Side-chain replacements in an antibody Fv directed at a MazG-like protein

A tryptophan near the C-terminus was the only aromatic residue in the site studied on this target, a MazG-like nucleotide pyrophosphohydrolase family protein. The site was largely helical and rich in glutamate, with a few arginines and aliphatic side chains. All structures were computed, and all binding outcomes were inferred from those models rather than measured.

Target sequence: MAVRPTEKWRHDADVLWRRPEPLLELIDEAFGAFEGEVAGLGEDPDDEKVFDVIRRVVVELNVLDQEHGAAFDEVDRADLCAYIEEVLTEHGIDLPALAERRGIKPSEITDEWREW

Starting Fv: VH: EVQLQESGPSLVKPSQTLSLTCSVTGDSKSVMFLSWIRKFPGNKLEYMGYILRKGITYYHPSLKSRISITRDTSKNQHYLQLSSVTTEDTATYYCANLAQGYWGEGTLVTVSA VL: DIVLTQSPATLSVTPGDSVSLSCRASQSVGSRLHWYQQKSHESPRLLIKYAKYLASGIPSRFSGSGSGTDFTLSINSVETEDFGMYFCQQQGPDYYTFGGGTKLEIK

Predicted starting complex, target first:
Amino acid sequence: MAVRPTEKWRHDADVLWRRPEPLLELIDEAFGAFEGEVAGLGEDPDDEKVFDVIRRVVVELNVLDQEHGAAFDEVDRADLCAYIEEVLTEHGIDLPALAERRGIKPSEITDEWREW
Amino acid sequence: EVQLQESGPSLVKPSQTLSLTCSVTGDSKSVMFLSWIRKFPGNKLEYMGYILRKGITYYHPSLKSRISITRDTSKNQHYLQLSSVTTEDTATYYCANLAQGYWGEGTLVTVSA
Amino acid sequence: DIVLTQSPATLSVTPGDSVSLSCRASQSVGSRLHWYQQKSHESPRLLIKYAKYLASGIPSRFSGSGSGTDFTLSINSVETEDFGMYFCQQQGPDYYTFGGGTKLEIK
Repeated sequence: MAVRPTEKWRHDADVLWRRPEPLLELIDEAFGAFEGEVAGLGEDPDDEKVFDVIRRVVVELNVLDQEHGAAFDEVDRADLCAYIEEVLTEHGIDLPALAERRGIKPSEITDEWREW
Repeated sequence: EVQLQESGPSLVKPSQTLSLTCSVTGDSKSVMFLSWIRKFPGNKLEYMGYILRKGITYYHPSLKSRISITRDTSKNQHYLQLSSVTTEDTATYYCANLAQGYWGEGTLVTVSA
Repeated sequence: DIVLTQSPATLSVTPGDSVSLSCRASQSVGSRLHWYQQKSHESPRLLIKYAKYLASGIPSRFSGSGSGTDFTLSINSVETEDFGMYFCQQQGPDYYTFGGGTKLEIK
């Protein structure tokens, strides 16, 4: 069961004072929408539908990052990307196969749209 | 501070291409997410599309066949082209960074024969 | 597509009155709903971000509330400079939409 990065961040004093609660709340909302969309993909979804779901959460995070003056550091980015991958995998998306069909590495599924 | 300024012709004939420039001045690093919005007579606002820092665009479906948003990062300029215009495209056009709440002053474009 | 319905279309008040403007979304937008003010011959000005957070430089007489589909912009003790158009805007996953606006005018 994937644990949202924001849950980890709320329990880490070194991160919490750098990540104000309004930002964490908005990230949680973005992930709630993402999780709902992934759950709604059903069995054997079209690749394009999977990438649309990924694009939407990534672009929302672009906006949040820009609004907060480049809020995400390298560790935060890794946590966010790992969570996105983990949610997809837990819902039966074969990331290696999806990435191969797209001509990318599995670690690159967010890269096209990600600006954080 | 960041300032946005739209420029281009105020009158365009039907069937031509409307071309506008958005010039960005000040701290350009704070302008990552640029959108084009237009306001029709009667105060209806329409979101037209955006361009990411990486150059990836997303367009409103009703405009997808006629719109192009591009940029030149070396000049800090963004461009809007809307092809095959009709009188229904008469509007005030704005460029904006909606994430940070910055808007240009807007420029009225009238499409008339 | 997400339709934003603002009501009332026009709201006539006396300075000093407190007012509420409504925005209803055709489907849930979570808290991704923003409020703008636009006066004649001016660009829109961001008032409220994400339903409830006051934008920089906006007076505290403005506030926002709501989530999901029903949102409210409140102005406590309207001042003469507050008259003009007010728009809600949703930040959807694919693109943004705007409401039709509420005109706030002097009674």

Numbering was sequential along each chain, rather than by an antibody scheme. Binder residues are marked VH or VL, and unmarked residues belong to the target. Each round was compared with the parent sequence, the best design up to that point.

In round 1, with VH Met32Ile + VL Arg32Lys + VL Tyr50Trp, the Fv was predicted to bind about as strongly as before. In CDR-H1, VH Ile32 retained contact with Gln66 and also reached Glu115. In CDR-L1, VL Lys32 formed a salt bridge with Glu60, which the arginine had only rested against. In CDR-L2, VL Trp50 reproduced the tyrosine's contacts with Leu26, Leu64 and Glu67, hydrogen bond included. The starting design remained the parent.

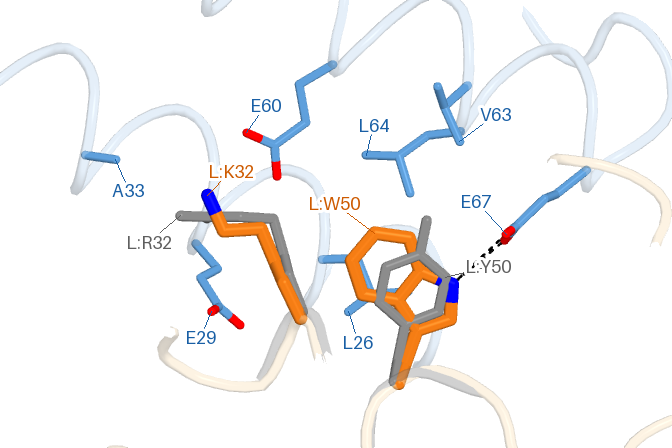
VL Tyr50Trp and VL Arg32Lys near Leu26, Glu60, Leu64 and Glu67, with old side chains in gray, new ones in orange and target residues in blue. Here and below, any dashes link polar atoms that lie close in one sampled model; only those that persist from model to model count as bonds in the text.

Predicted affinity following VL Tyr50Phe, in round 2, was essentially unchanged. The ring still lay against Leu26, Leu64 and Glu67, but without a hydroxyl it lost the hydrogen bond to Glu67. VL Lys49 gained a salt bridge to that glutamate and may have compensated. The parent was kept.

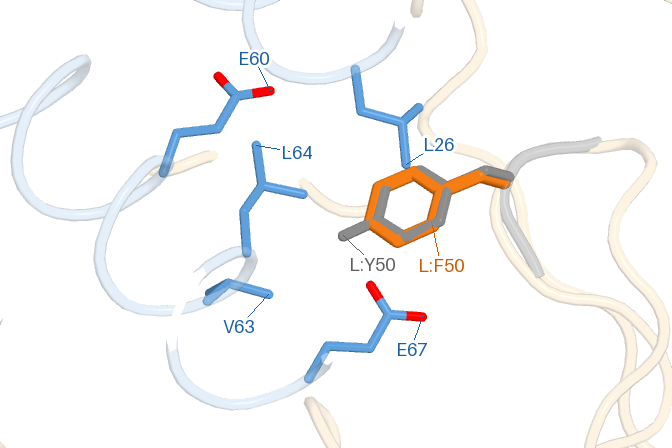
VL Tyr50Phe beside Leu26, Leu64 and Glu67.

Round 3 tested VH Lys54Asp + VL Ser31Asn, and modelled binding dropped sharply. In the parent, VH Lys54 of CDR-H2 hydrogen-bonded to the Asp111 backbone and, through its own backbone, to Glu115, while VL Ser31 of CDR-L1 hydrogen-bonded to Glu29. The variant could not be placed reliably and was discarded. An aspartate facing the acidic C-terminus was plausibly repelled, although the two replacements could not be separated.

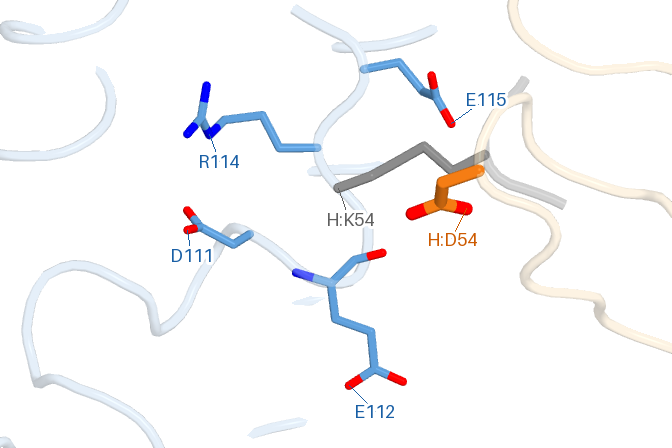
VH Lys54Asp near Asp111, Glu112, Arg114 and Glu115.

Carrying VH Phe33Gly + VH Leu52Tyr in round 4, the Fv was expected to bind about as well as the parent. Removing the CDR-H1 ring cost the contact with Val63, whereas the larger VH Tyr52 in CDR-H2 reached Val59 as well as Glu115. These nonpolar losses and gains may have cancelled, and neither replacement was adopted.

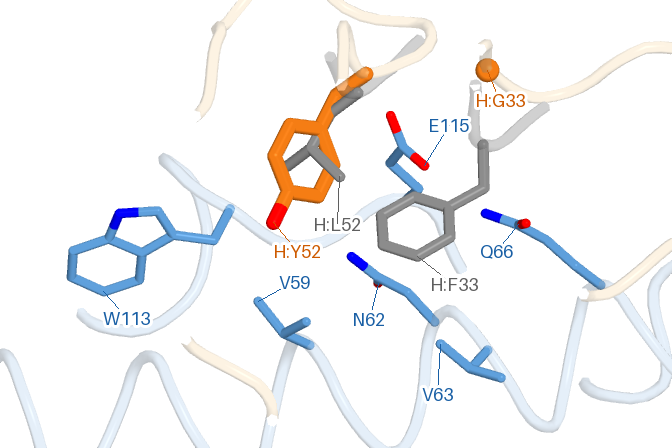
VH Leu52Tyr and VH Phe33Gly near Val59, Val63 and Glu115.

In round 5, computed affinity after VH Ile56Phe was higher. The CDR-H2 isoleucine had only grazed Glu112 and Trp113, whereas the phenylalanine settled against Arg55 and Trp113. VH Ala99 also gained contact with Val63. A flat aromatic ring suits both indole and guanidinium neighbours, which probably explained the gain. This variant became the parent.

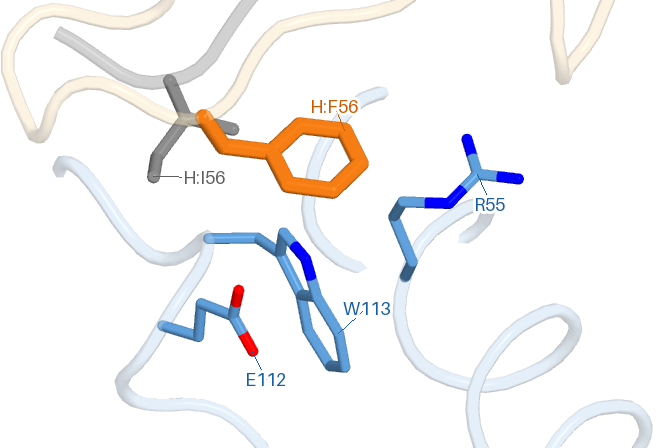
VH Ile56Phe beside Arg55, Glu112 and Trp113.

Round 6 introduced VH Met32Asn + VH Phe33Met, and modelled binding rose. VH Asn32 touched Gln66 and Glu115, as the methionine had in this parent, while VH Met33 exchanged the ring's contact with Val63 for glancing ones with Val59, Val63 and Gln66. An amide may have suited its polar neighbours, but the contacts did not explain the gain. Both replacements were carried forward.

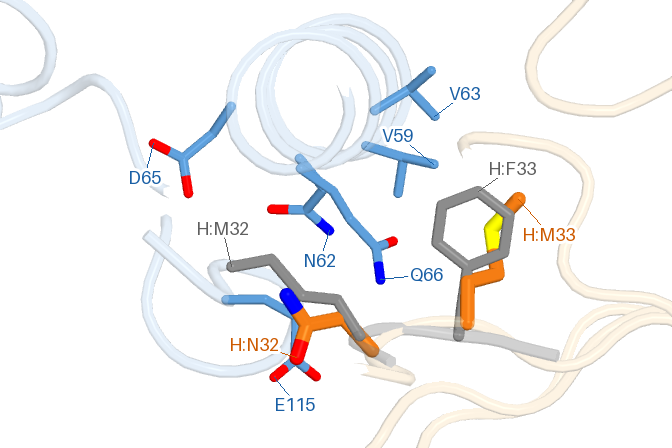
VH Met32Asn and VH Phe33Met near Val59, Val63, Gln66 and Glu115.

With VL Ser31Leu + VL Tyr50Phe in round 7, the Fv was predicted to bind roughly as strongly. VL Leu31 traded hydrogen bonds to Glu29 for close contact with Glu25, Leu26 and Glu29. VL Phe50 again lost the hydrogen bond to Glu67, and VL Lys49 again paired with that residue. Added packing apparently offset the lost polar bonds, and the parent stood.

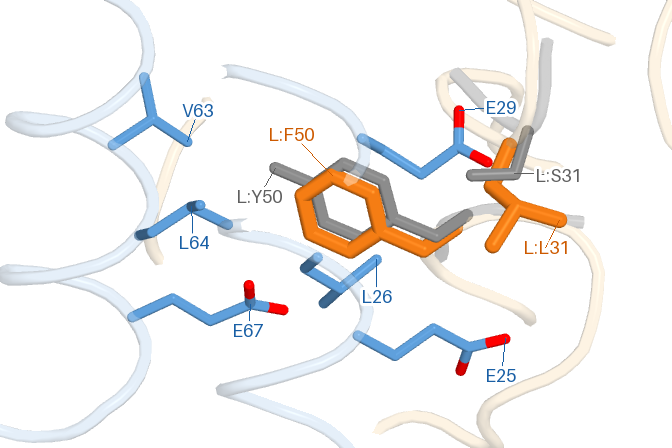
VL Tyr50Phe and VL Ser31Leu near Glu25, Leu26, Glu29, Leu64 and Glu67.

Predicted affinity following VH Lys54Asp + VL Tyr50Val + VL Tyr53Gly, in round 8, was far lower. No dependable binding mode emerged, and the variant was dropped. It lacked the lysine that bonded to the Asp111 and Arg114 backbone, the ring covering Leu26 and Leu64, and the second CDR-L2 tyrosine, which met Pro22 and Glu25. Sharing VH Lys54Asp with round 3 cast suspicion on that charge reversal, though losing two rings could also have contributed.

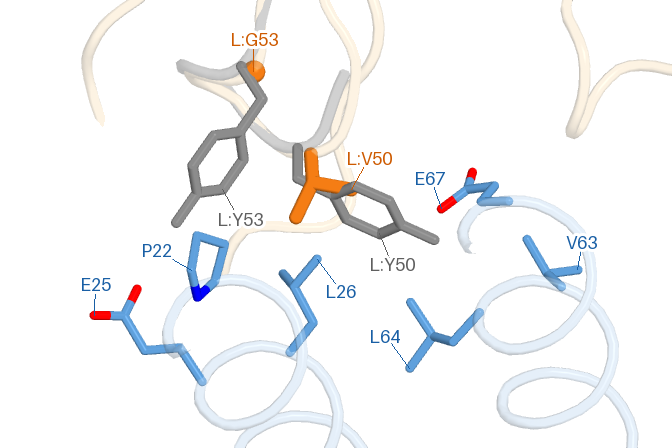
VL Tyr50Val and VL Tyr53Gly, laid onto the parent's pose, near Pro22, Glu25, Leu26, Leu64 and Glu67.

Round 9 tried VL Lys49Arg + VL Tyr50Arg, and modelled binding held steady. At the framework position, VL Arg49 turned a marginal contact with Glu67 into a salt bridge. VL Arg50 still reached Leu26 and Leu64 and paired with Glu60 and Glu67, but VL Arg32 lost the salt bridge to Glu60 seen in this parent. Charge pairs seemed partly to have been redistributed, and the parent was retained.

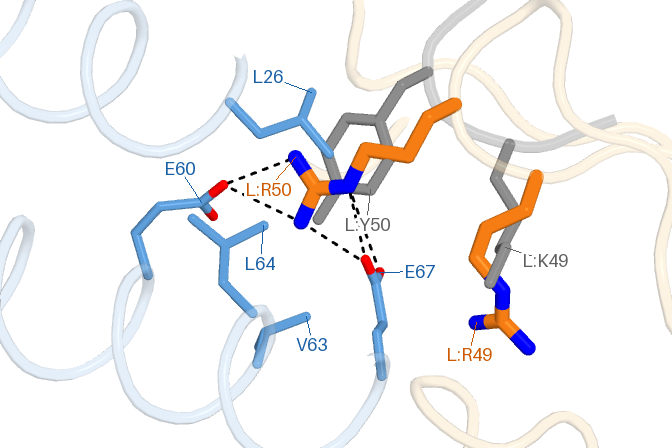
VL Tyr50Arg and VL Lys49Arg near Leu26, Glu60, Leu64 and Glu67.

Given VH Gln100Arg + VL Arg32Lys in round 10, the Fv was expected to bind more strongly. In CDR-H3, VH Arg100 stayed against Gln66 but lacked the glutamine's hydrogen bond, and VL Lys32 preserved the salt bridge to Glu60. The contacts offered no clear explanation, although extra positive charge may have complemented the acidic target. Both replacements entered the parent.

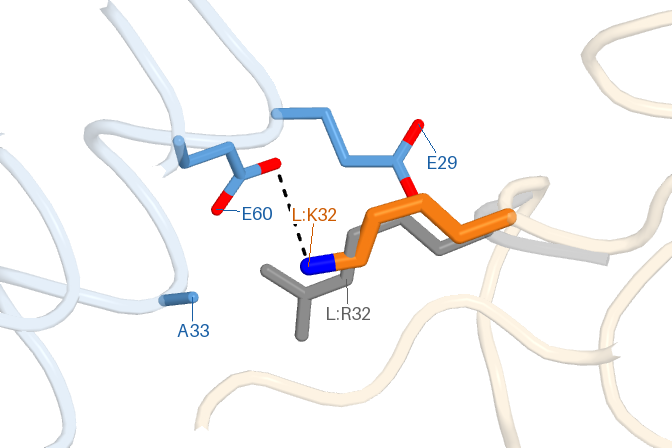
VL Arg32Lys near Glu29, Ala33 and Glu60.

In round 11, computed affinity after VH Val31Leu was about the same. The CDR-H1 valine had merely brushed Gln66, and the leucine made no consistent contact, suggesting a peripheral position. Despite some shifts in the CDR-H2 contacts, the parent was not displaced.

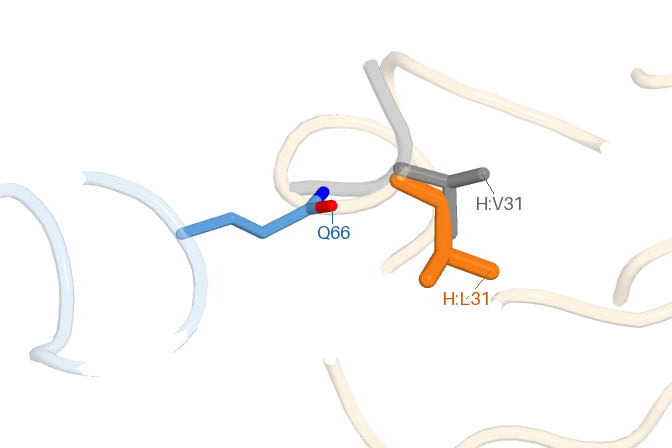
VH Val31Leu near Gln66.

Round 12 combined VH Arg53Lys + VH Tyr58Leu + VL Ala55Val, and modelled binding rose. In CDR-H2, VH Lys53 kept the backbone hydrogen bond to Glu115 and lay against it but lost the salt bridge, while VH Leu58 largely gave up the tyrosine's contact with Arg55. VL residue 55, in CDR-L2, had no stable target contact in either form. VH Leu52 gained contact with Glu115, but several other contacts disappeared, leaving the improvement unexplained. All three replacements were retained.

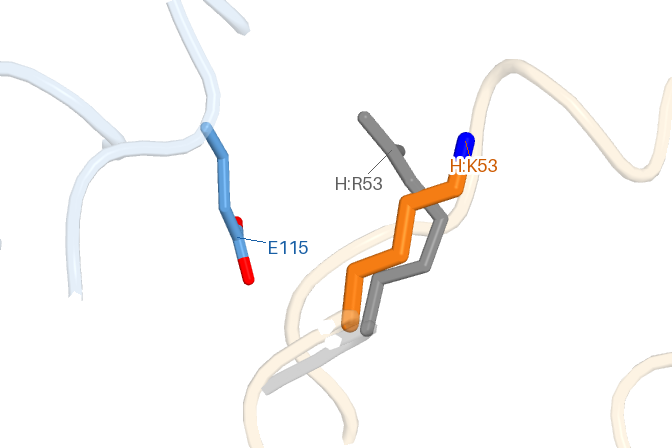
VH Arg53Lys beside Glu115.

With VL Tyr53Asp + VL Pro93Ser in round 13, the Fv was predicted to bind about equally well. VL Asp53 lost the contacts with Pro22 and Glu25, and VL Ser93, in CDR-L3, no longer touched Arg56. The lost contacts were either minor or offset by new ones, from VL Lys32 to Glu29 and VL Asp94 to Arg56. The parent was unchanged.

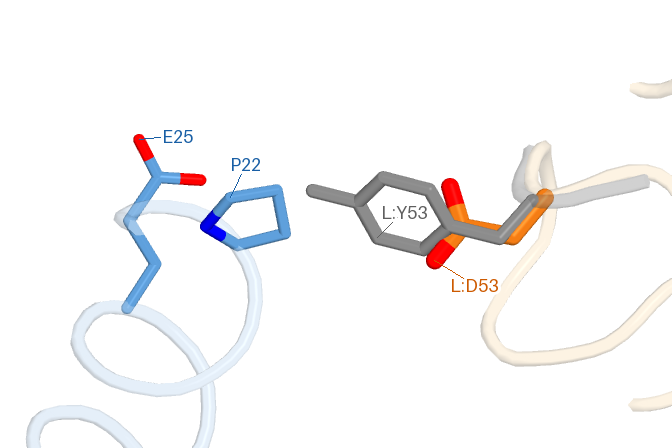
VL Tyr53Asp near Pro22 and Glu25.

Predicted affinity following VL Lys49His + VL Tyr53Ile + VL Asp94Asn, in round 14, was lower. VL His49 replaced this parent's salt bridge to Glu67 with a hydrogen bond, and VL Tyr50 lost its own bond to that residue. VL Ile53 left Pro22 and Glu25 and only skimmed Leu26. In CDR-L3, VL Asn94 made a hydrogen bond to Arg56 where the aspartate had paired with Arg55 and Arg56. Since the tyrosine at VL 53 had appeared dispensable, the lost charge pairs were the likelier cause. The variant was set aside.

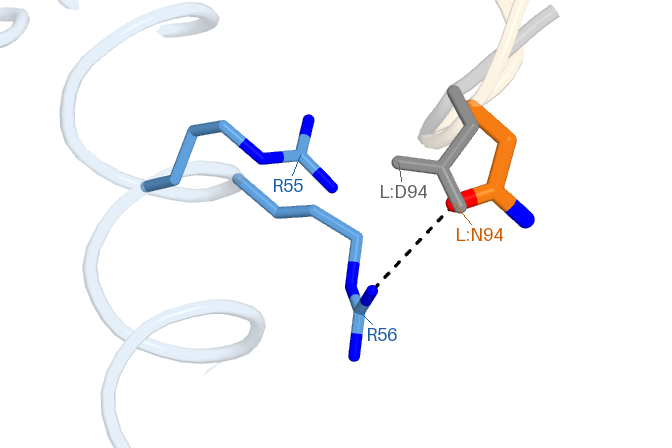
VL Asp94Asn beside Arg55 and Arg56.

Round 15 tested VH Ser30Arg, and modelled binding held roughly level. The CDR-H1 backbone hydrogen bond to Gln66 gave way to a faint contact, while VH Asn32 regained contact with Gln66. The added charge found no acidic partner, and the serine was kept.

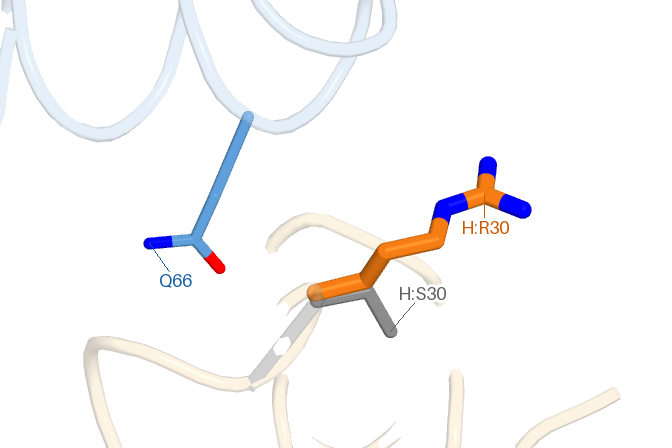
VH Ser30Arg near Gln66.

Bearing VL Lys32Arg + VL Asp94Ile in round 16, the Fv was expected to bind less strongly. VL Arg32 maintained the salt bridge to Glu60, but nonpolar VL Ile94 forfeited those to Arg55 and Arg56, and VL Pro93 also lost contact with Arg56. As in round 14, removal of the carboxylate was the probable cause, although it was never tested alone. The parent was kept.

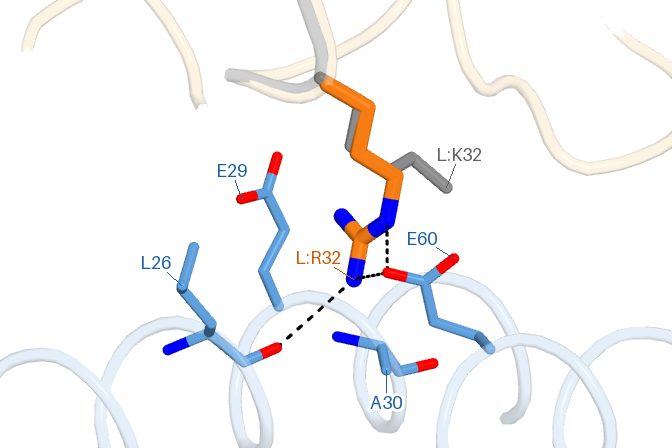
VL Lys32Arg near Leu26, Glu29 and Glu60.

The best design was therefore that of round 12, comprising VH Met32Asn + Phe33Met + Arg53Lys + Ile56Phe + Tyr58Leu + Gln100Arg and VL Arg32Lys + Ala55Val. Its interface was modelled with confidence, and its predicted binding was far stronger than that of the starting Fv.

Final Fv: VH: EVQLQESGPSLVKPSQTLSLTCSVTGDSKSVNMLSWIRKFPGNKLEYMGYILKKGFTLYHPSLKSRISITRDTSKNQHYLQLSSVTTEDTATYYCANLARGYWGEGTLVTVSA VL: DIVLTQSPATLSVTPGDSVSLSCRASQSVGSKLHWYQQKSHESPRLLIKYAKYLVSGIPSRFSGSGSGTDFTLSINSVETEDFGMYFCQQQGPDYYTFGGGTKLEIK

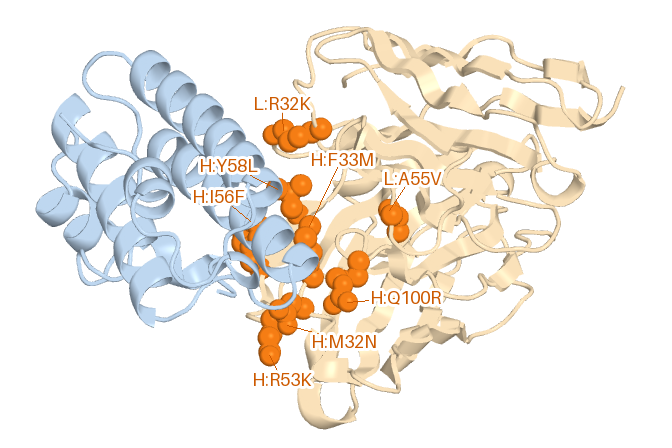
The final complex, with the target in pale blue, the binder in pale orange and side chains differing from the start as orange spheres.

Overall, the predictions favored an aromatic ring at VH 56 against Arg55 and Trp113, the only gain traced to a single replacement. They also favored matched charges: lysine at VH 54 by the acidic C-terminus, aspartate at VL 94 for Arg55 and Arg56, and basic residues at VL 32 and VL 49 for Glu60 and Glu67. At VL 50, tyrosine, phenylalanine, tryptophan and arginine all covered Leu26 and Leu64, suggesting that reach mattered more than identity. VH residues 30, 97, 99 and 100 surrounded Gln66, while VH 30, VH 31, VL 53 and VL 93 tolerated change. The replacements to avoid, on the evidence of combined variants only, were an acidic residue at VH 54 and a neutral one at VL 94.